A tyrosine on a helix was the only aromatic residue at the binding site on the target, a DUF411 domain-containing protein. The site also held several acidic residues and a loop rich in methionine, leucine and proline. All structures and binding outcomes described here were predicted by computation, and none came from an assay.

Target sequence: MTKHDLSRRTVLALVAGCLASAPLRAAAPVAITVVKDPDCGCCEAWIDILRADGFAVTTQVIDYDALQALKGQSGIPEPMRSCHTARVEGYVIEGHVPPADIRRLLAERPAALGLAVPGMPLGAPGMGPEDQREAYDVHLITADGQTRIFAHYDAA

Starting minibinder sequence: QYESLDDLRDDFDSYDVDELEEDELIDFIRALKDFRRRNPPRSREEQRRYDKFDRRLFRAYYDWLQR

In the starting model, binder helix 2 lay against the loop bearing target M120, L122 and P129, while helix 3 ran from target Y64 toward target G41. Each mutant was built from the current lead, initially the starting design, and its edits were kept only if predicted binding improved. Below, target residues are marked as such, and all others belong to the binder.

The D18R/R55Q mutant was predicted to be a stronger binder than the starting design and became the current lead. On helix 3, Q55 replaced the arginine's salt bridge to target D37 with a hydrogen bond and touched target C40 instead of Y64. Nearby K52 gained salt bridges to target D37 and D39, suggesting that the shorter glutamine made room for it. Loop position 18 had no persistent target contact in either form.

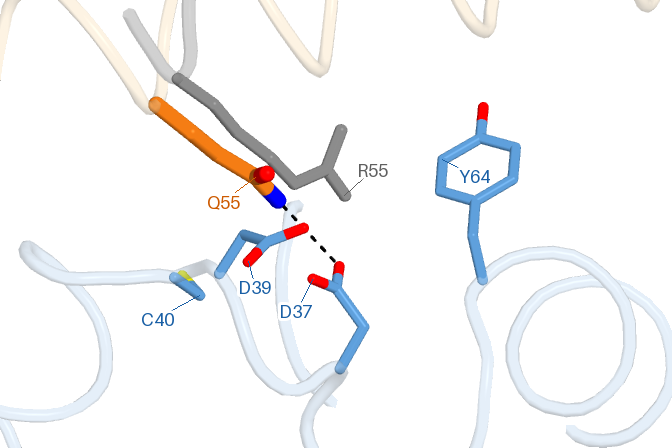
R55Q, with the old side chain in gray, the new one in orange and target D37, D39, C40 and Y64 in blue. Each close-up shows one of several predicted models, with close polar atoms joined by dashes; the description keeps to bonds found in a majority of the models.

After V17A, I26L and D54E, predicted affinity was about the same, and the edits were not kept. On helix 2, L26 retained the isoleucine's contact with target P129 but not with target L122. E54 rested against target M120 as the aspartate had, and loop position 17 stayed out of the interface. These conservative changes appeared to be tolerated together.

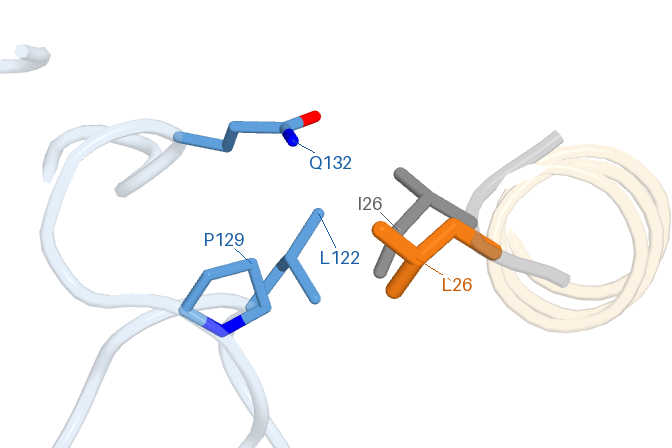
I26L beside target L122, P129 and Q132.

With R48T, K52Y and R59N, all on helix 3, the complex was predicted to form less readily. The three basic residues had formed salt bridges: R48 with target D65, K52 with target D37 and D39, and R59 with target E44. All were lost, along with the hydrogen bond from D51 to target Y64. New hydrogen bonds from N59 to the backbone of target D39 and G41 apparently did not compensate.

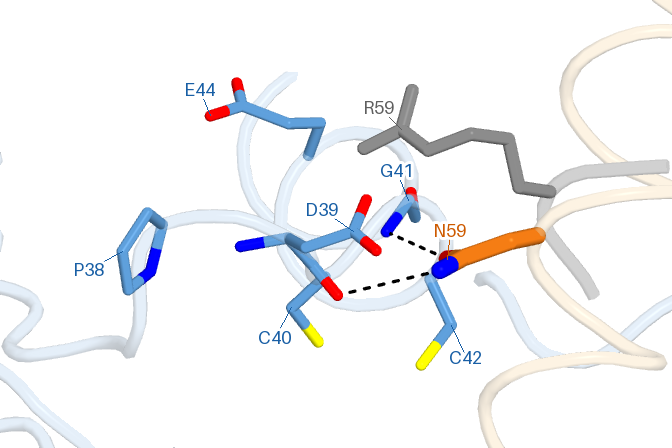
R59N beside the target segment from P38 to C42 and target E44.

Given I26N, R30Y and Y61T, the mutant was expected to fall far short of the current lead. Between them, the original residues had covered target L122, G128 and P129, and R30 had hydrogen-bonded to the backbone of target Q132. The mutant could not be placed reliably on the target, so poorer coverage of this largely nonpolar loop remained only a possible explanation.

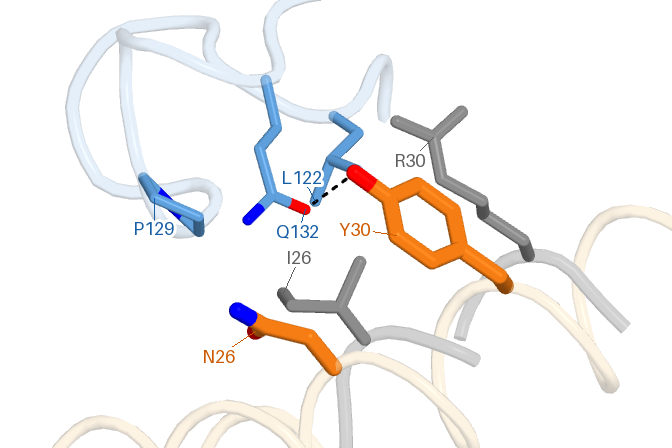
I26N and R30Y with target L122, P129 and Q132.

In the calculations, D54E, R59D and Y62R appeared to boost binding, and this mutant became the current lead. Near the end of helix 3, Y62 had leaned on target A45, whereas R62 formed a salt bridge with target D48 and a hydrogen bond to the backbone of target G41. D59 also bonded to that backbone, giving up the arginine's pairing with target E44, while E54 stayed against target M120. The new polar contacts plausibly helped, although no edit was isolated.

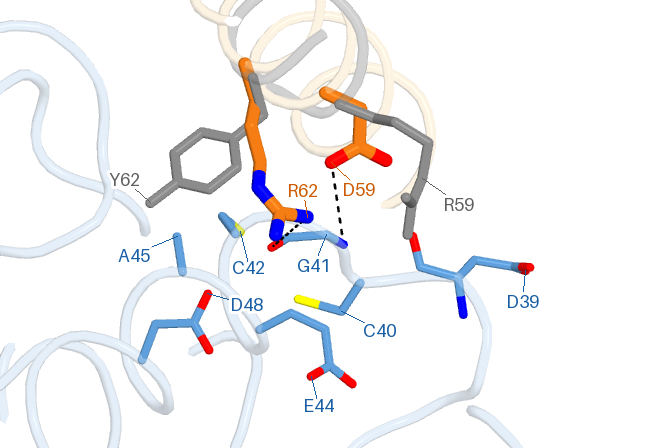
Y62R and R59D with target residues including G41, E44, A45 and D48.

Relative to the current lead, F58L and Y61Q sharply lowered predicted affinity. The F58 ring on helix 3 had spanned target M120, L122 and M127, but leucine reached only the last of these. Q61 still met target P129 but lost target G128, and K33 lost its salt bridge to target E134. The loop seemed to suit broad aromatic surfaces at one or both edited positions.

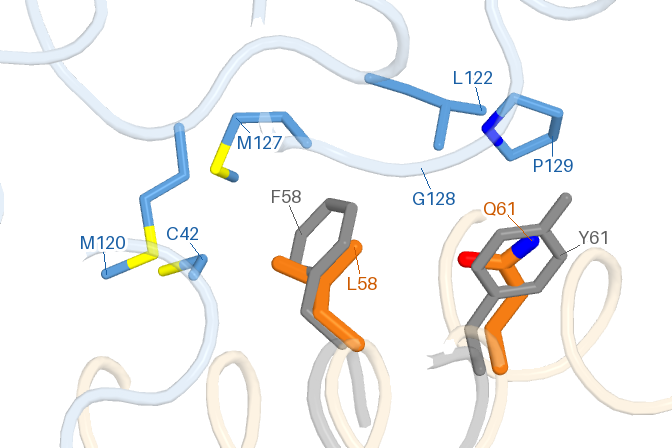
F58L and Y61Q with target residues including M120, L122, M127, G128 and P129.

The R48Y/K52R/F58V mutant was modelled as a weaker binder than the current lead. Y48 stayed against target Y64 but could not replace the salt bridge to target D65. R52 paired with target D39 alone, where lysine had also reached target D37. V58 touched target C42 and M127 while losing target M120 and L122. Reduced charge pairing and the smaller hydrophobic side chain may both have contributed.

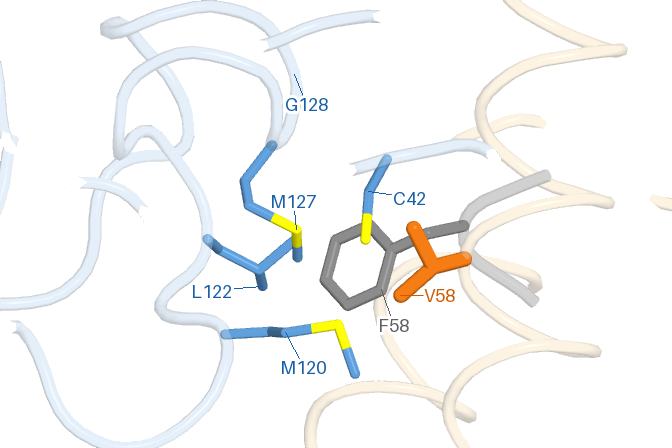
F58V among target C42, M120, L122, M127 and G128.

After R30V and K33I on helix 2, computed affinity was much lower. R30 had hydrogen-bonded to target Q132, and K33 had engaged both the backbone of target M120 and the carboxylate of target E134. The branched replacements met only target L122, valine just marginally. R37 picked up a salt bridge to target E134, but this apparently did not make up for the lost polar contacts.

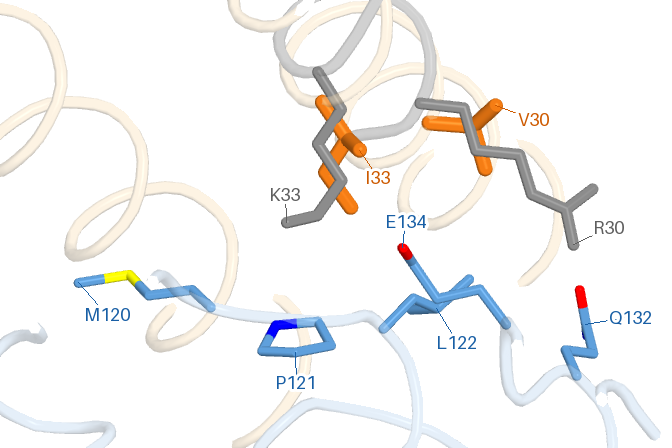
K33I and R30V with target M120, P121, L122, Q132 and E134.

When the binder carried E54W and Q55Y, its complex was expected to form less readily. Both rings extended their contacts, W54 adding target M127 and Y55 adding target D37, D39 and C83. However, F58 lost target M120 and L122. The bulkier residues may have crowded the phenylalanine, which sat about one helical turn away.

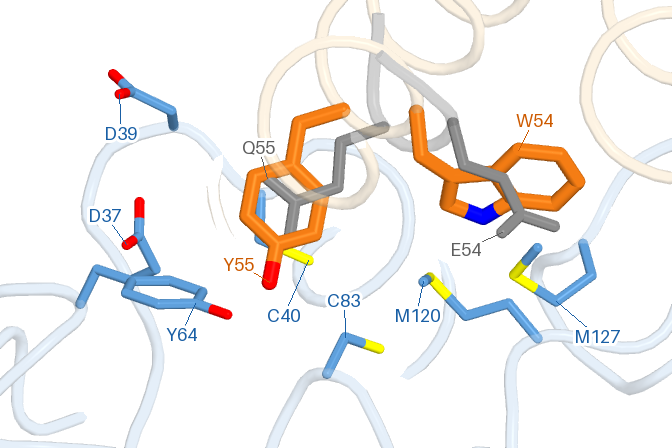
Q55Y and E54W with target residues including D37, D39, C83, M120 and M127.

Given Q47F, E54R and F58Q on helix 3, predicted binding fell far below that of the current lead. Q47 had only grazed target Y64, while E54 had lain against target M120 and F58 against target M120, L122 and M127. No dependable model of the new complex emerged. A polar glutamine would plausibly suit that hydrophobic patch poorly, but its effect could not be separated from those of the other edits.

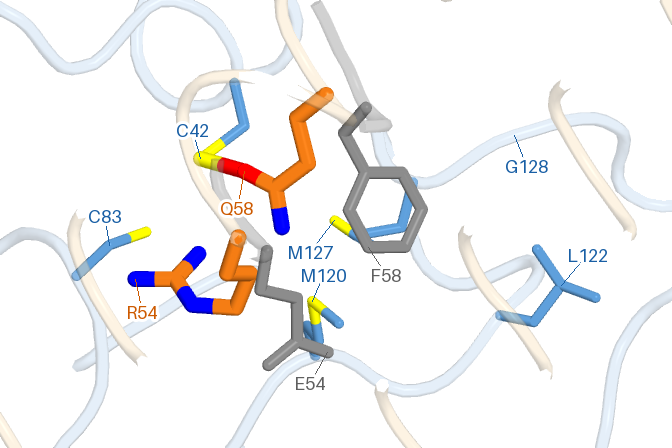
F58Q and E54R with target residues including M120, L122 and M127.

In the modelling, R30L, K33A and R48M appeared to compromise binding severely. L30 touched target L122 and E134 but lacked the hydrogen bond to target Q132, and A33 retained none of the lysine's contacts. M48 remained against target Y64 without a salt bridge to target D65. Nonpolar side chains again seemed poor substitutes for basic ones on this acidic site.

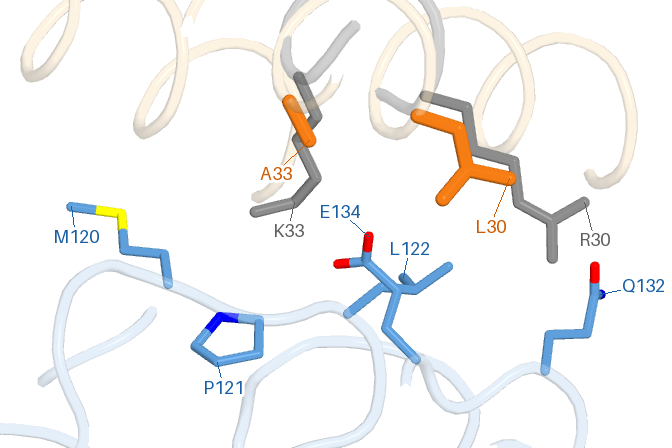
K33A and R30L beside target M120, P121, L122, Q132 and E134.

Against the current lead, I26F and D59T greatly reduced modelled affinity. F26 contacted target L122, P129 and Q132 just as isoleucine had, and T59 preserved the hydrogen bond to the backbone of target G41. R62 lost its own bond to that backbone, but the contacts did not readily explain so large a drop.

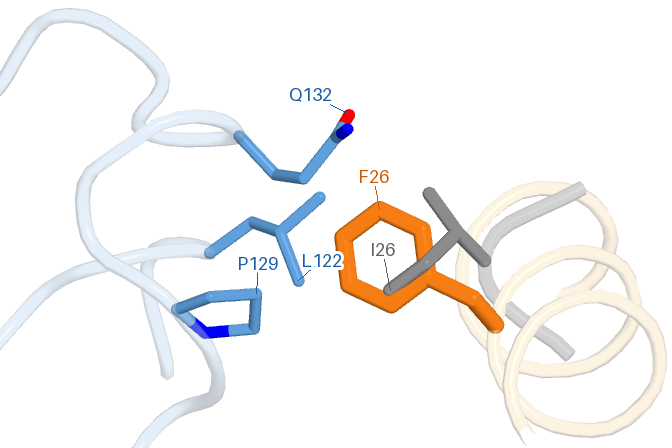
I26F beside target L122, P129 and Q132.

The L32Q/D59R/R62Y mutant was predicted to bind more weakly than the current lead. R59 only skimmed the target, losing the aspartate's hydrogen bond to target G41. Y62 lay against target E44 and A45 and exchanged the salt bridge to target D48 for a hydrogen bond. Position 32 on helix 2 made no lasting target contact, so any effect there was presumably on the binder's own fold.

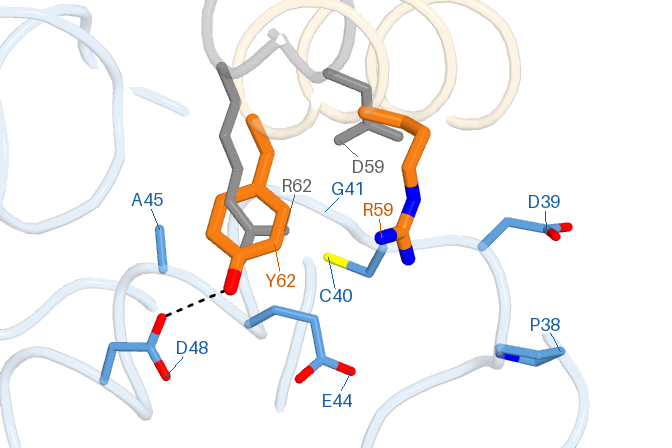
R62Y and D59R with target residues including G41, E44, A45 and D48.

After D59P and R62D, expected affinity was far lower. P59 touched target G41 without hydrogen bonding, and D62 barely reached the target, losing the arginine's links to target G41 and D48. Proline may have distorted helix 3, and the new carboxylate may have been repelled by the nearby acidic residues of the target.

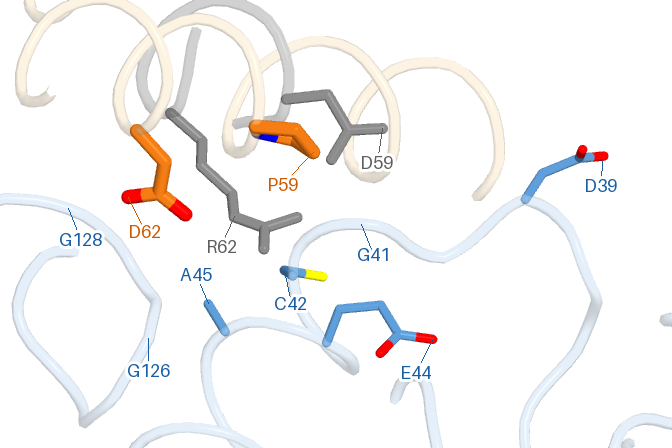
R62D and D59P with target residues including G41, E44, A45 and G128.

With P41G, K52R and R62Y, the complex was predicted to form about as readily, and the current lead was retained. Loop position 41 stayed clear of the interface. R52 lost the salt bridges to target D37 and D39, and Y62 rested on target G41 and A45 instead of pairing with target D48. The contacts left the neutral outcome unexplained, though it suggested that these salt bridges were not indispensable.

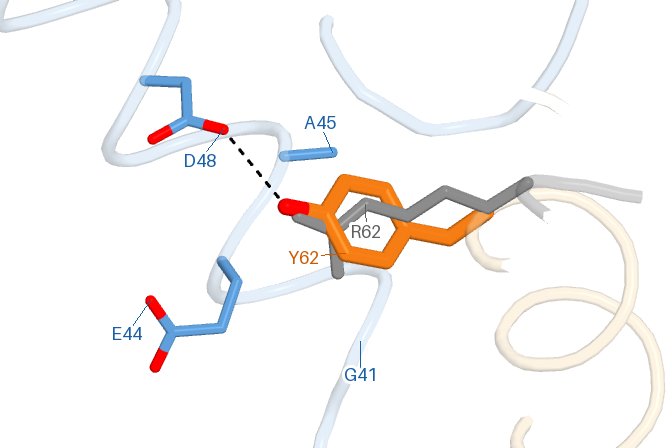
R62Y beside target G41, E44, A45 and D48.

Given I26L, Y61W and L65E, the mutant was expected to surpass the current lead in binding, and it took over that role. W61 covered target G128 and P129 as tyrosine had, and F58 gained contact with target G128. L26 kept target P129 and Q132 but released target L122, while position 65 on helix 3 had no stable target contact before or after. The larger indole may have fitted the glycine and proline surface better, but it was not tested alone.

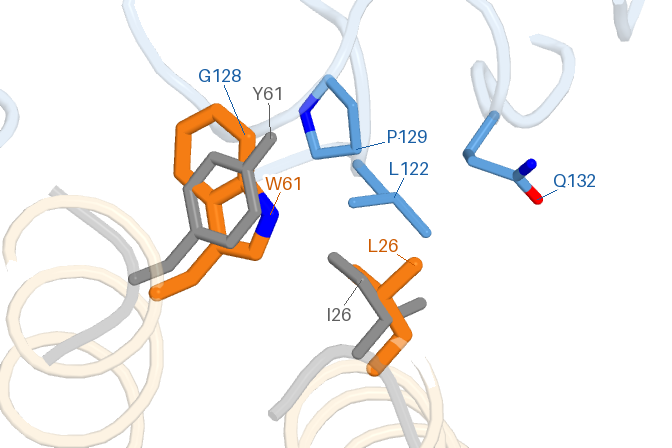
I26L and Y61W with target L122, G128, P129 and Q132.

By computation, E22F and L26Q on helix 2 appeared to weaken binding greatly. F22 settled against target P129 and Q132, where glutamate had only brushed the proline. Q26 left those same residues for target L122, and R30 lost its hydrogen bond to target Q132. The added ring apparently could not stand in for an aliphatic side chain at position 26.

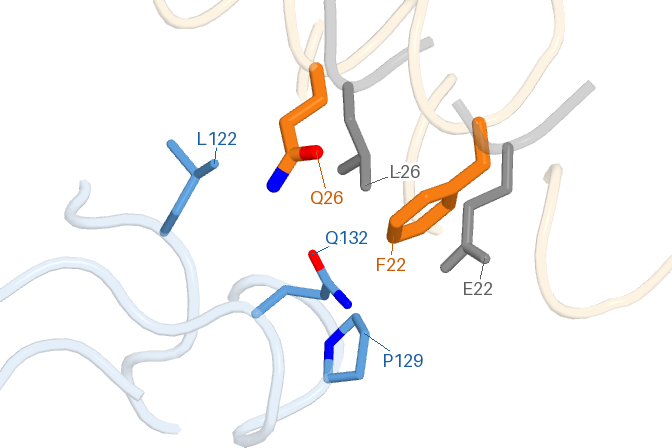
L26Q and E22F with target L122, P129 and Q132.

The best design overall carried D18R, I26L, D54E, R55Q, R59D, Y61W, Y62R and L65E. It was predicted to bind far better than the starting design, and its interface was modelled with confidence.

Final sequence: QYESLDDLRDDFDSYDVRELEEDELLDFIRALKDFRRRNPPRSREEQRRYDKFEQRLFDAWRDWEQR

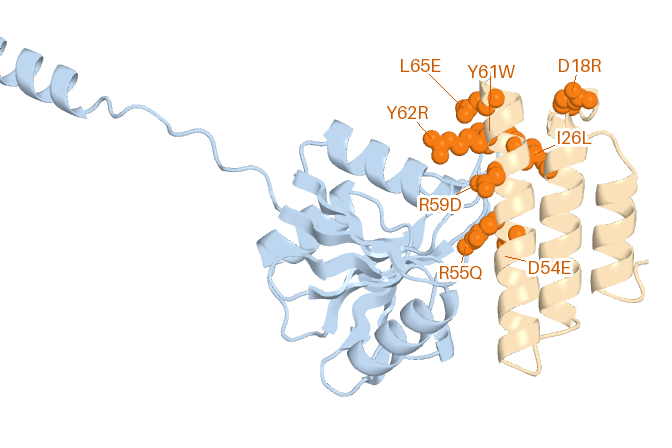
The final complex, with the target in pale blue, the binder in pale orange and side chains that differ from the start as orange spheres.

Overall, the predictions favored a hydrophobic center bordered by polar and basic residues. The center comprised F58 against target M120, L122 and M127, an aromatic residue at 61 over target G128 and P129, and leucine or isoleucine at 26 beside target P129. Around it, R30 bonded to target Q132, K33 to target M120 and E134, and R48 to target D65, while R48, D51 and K52 surrounded target Y64. Glutamine suited position 55, and arginine at 62 complemented target D48, although tyrosine there was tolerated in a mutant that kept D59. Because edits always came in groups, these preferences remained inferences. The predictions disfavored mutants that replaced the rings at 58 or 61 with smaller side chains, removed the basic residues at 30, 33 or 48, put polar or aromatic residues at 26, added bulky rings at 54 and 55, or combined proline at 59 with an acid at 62.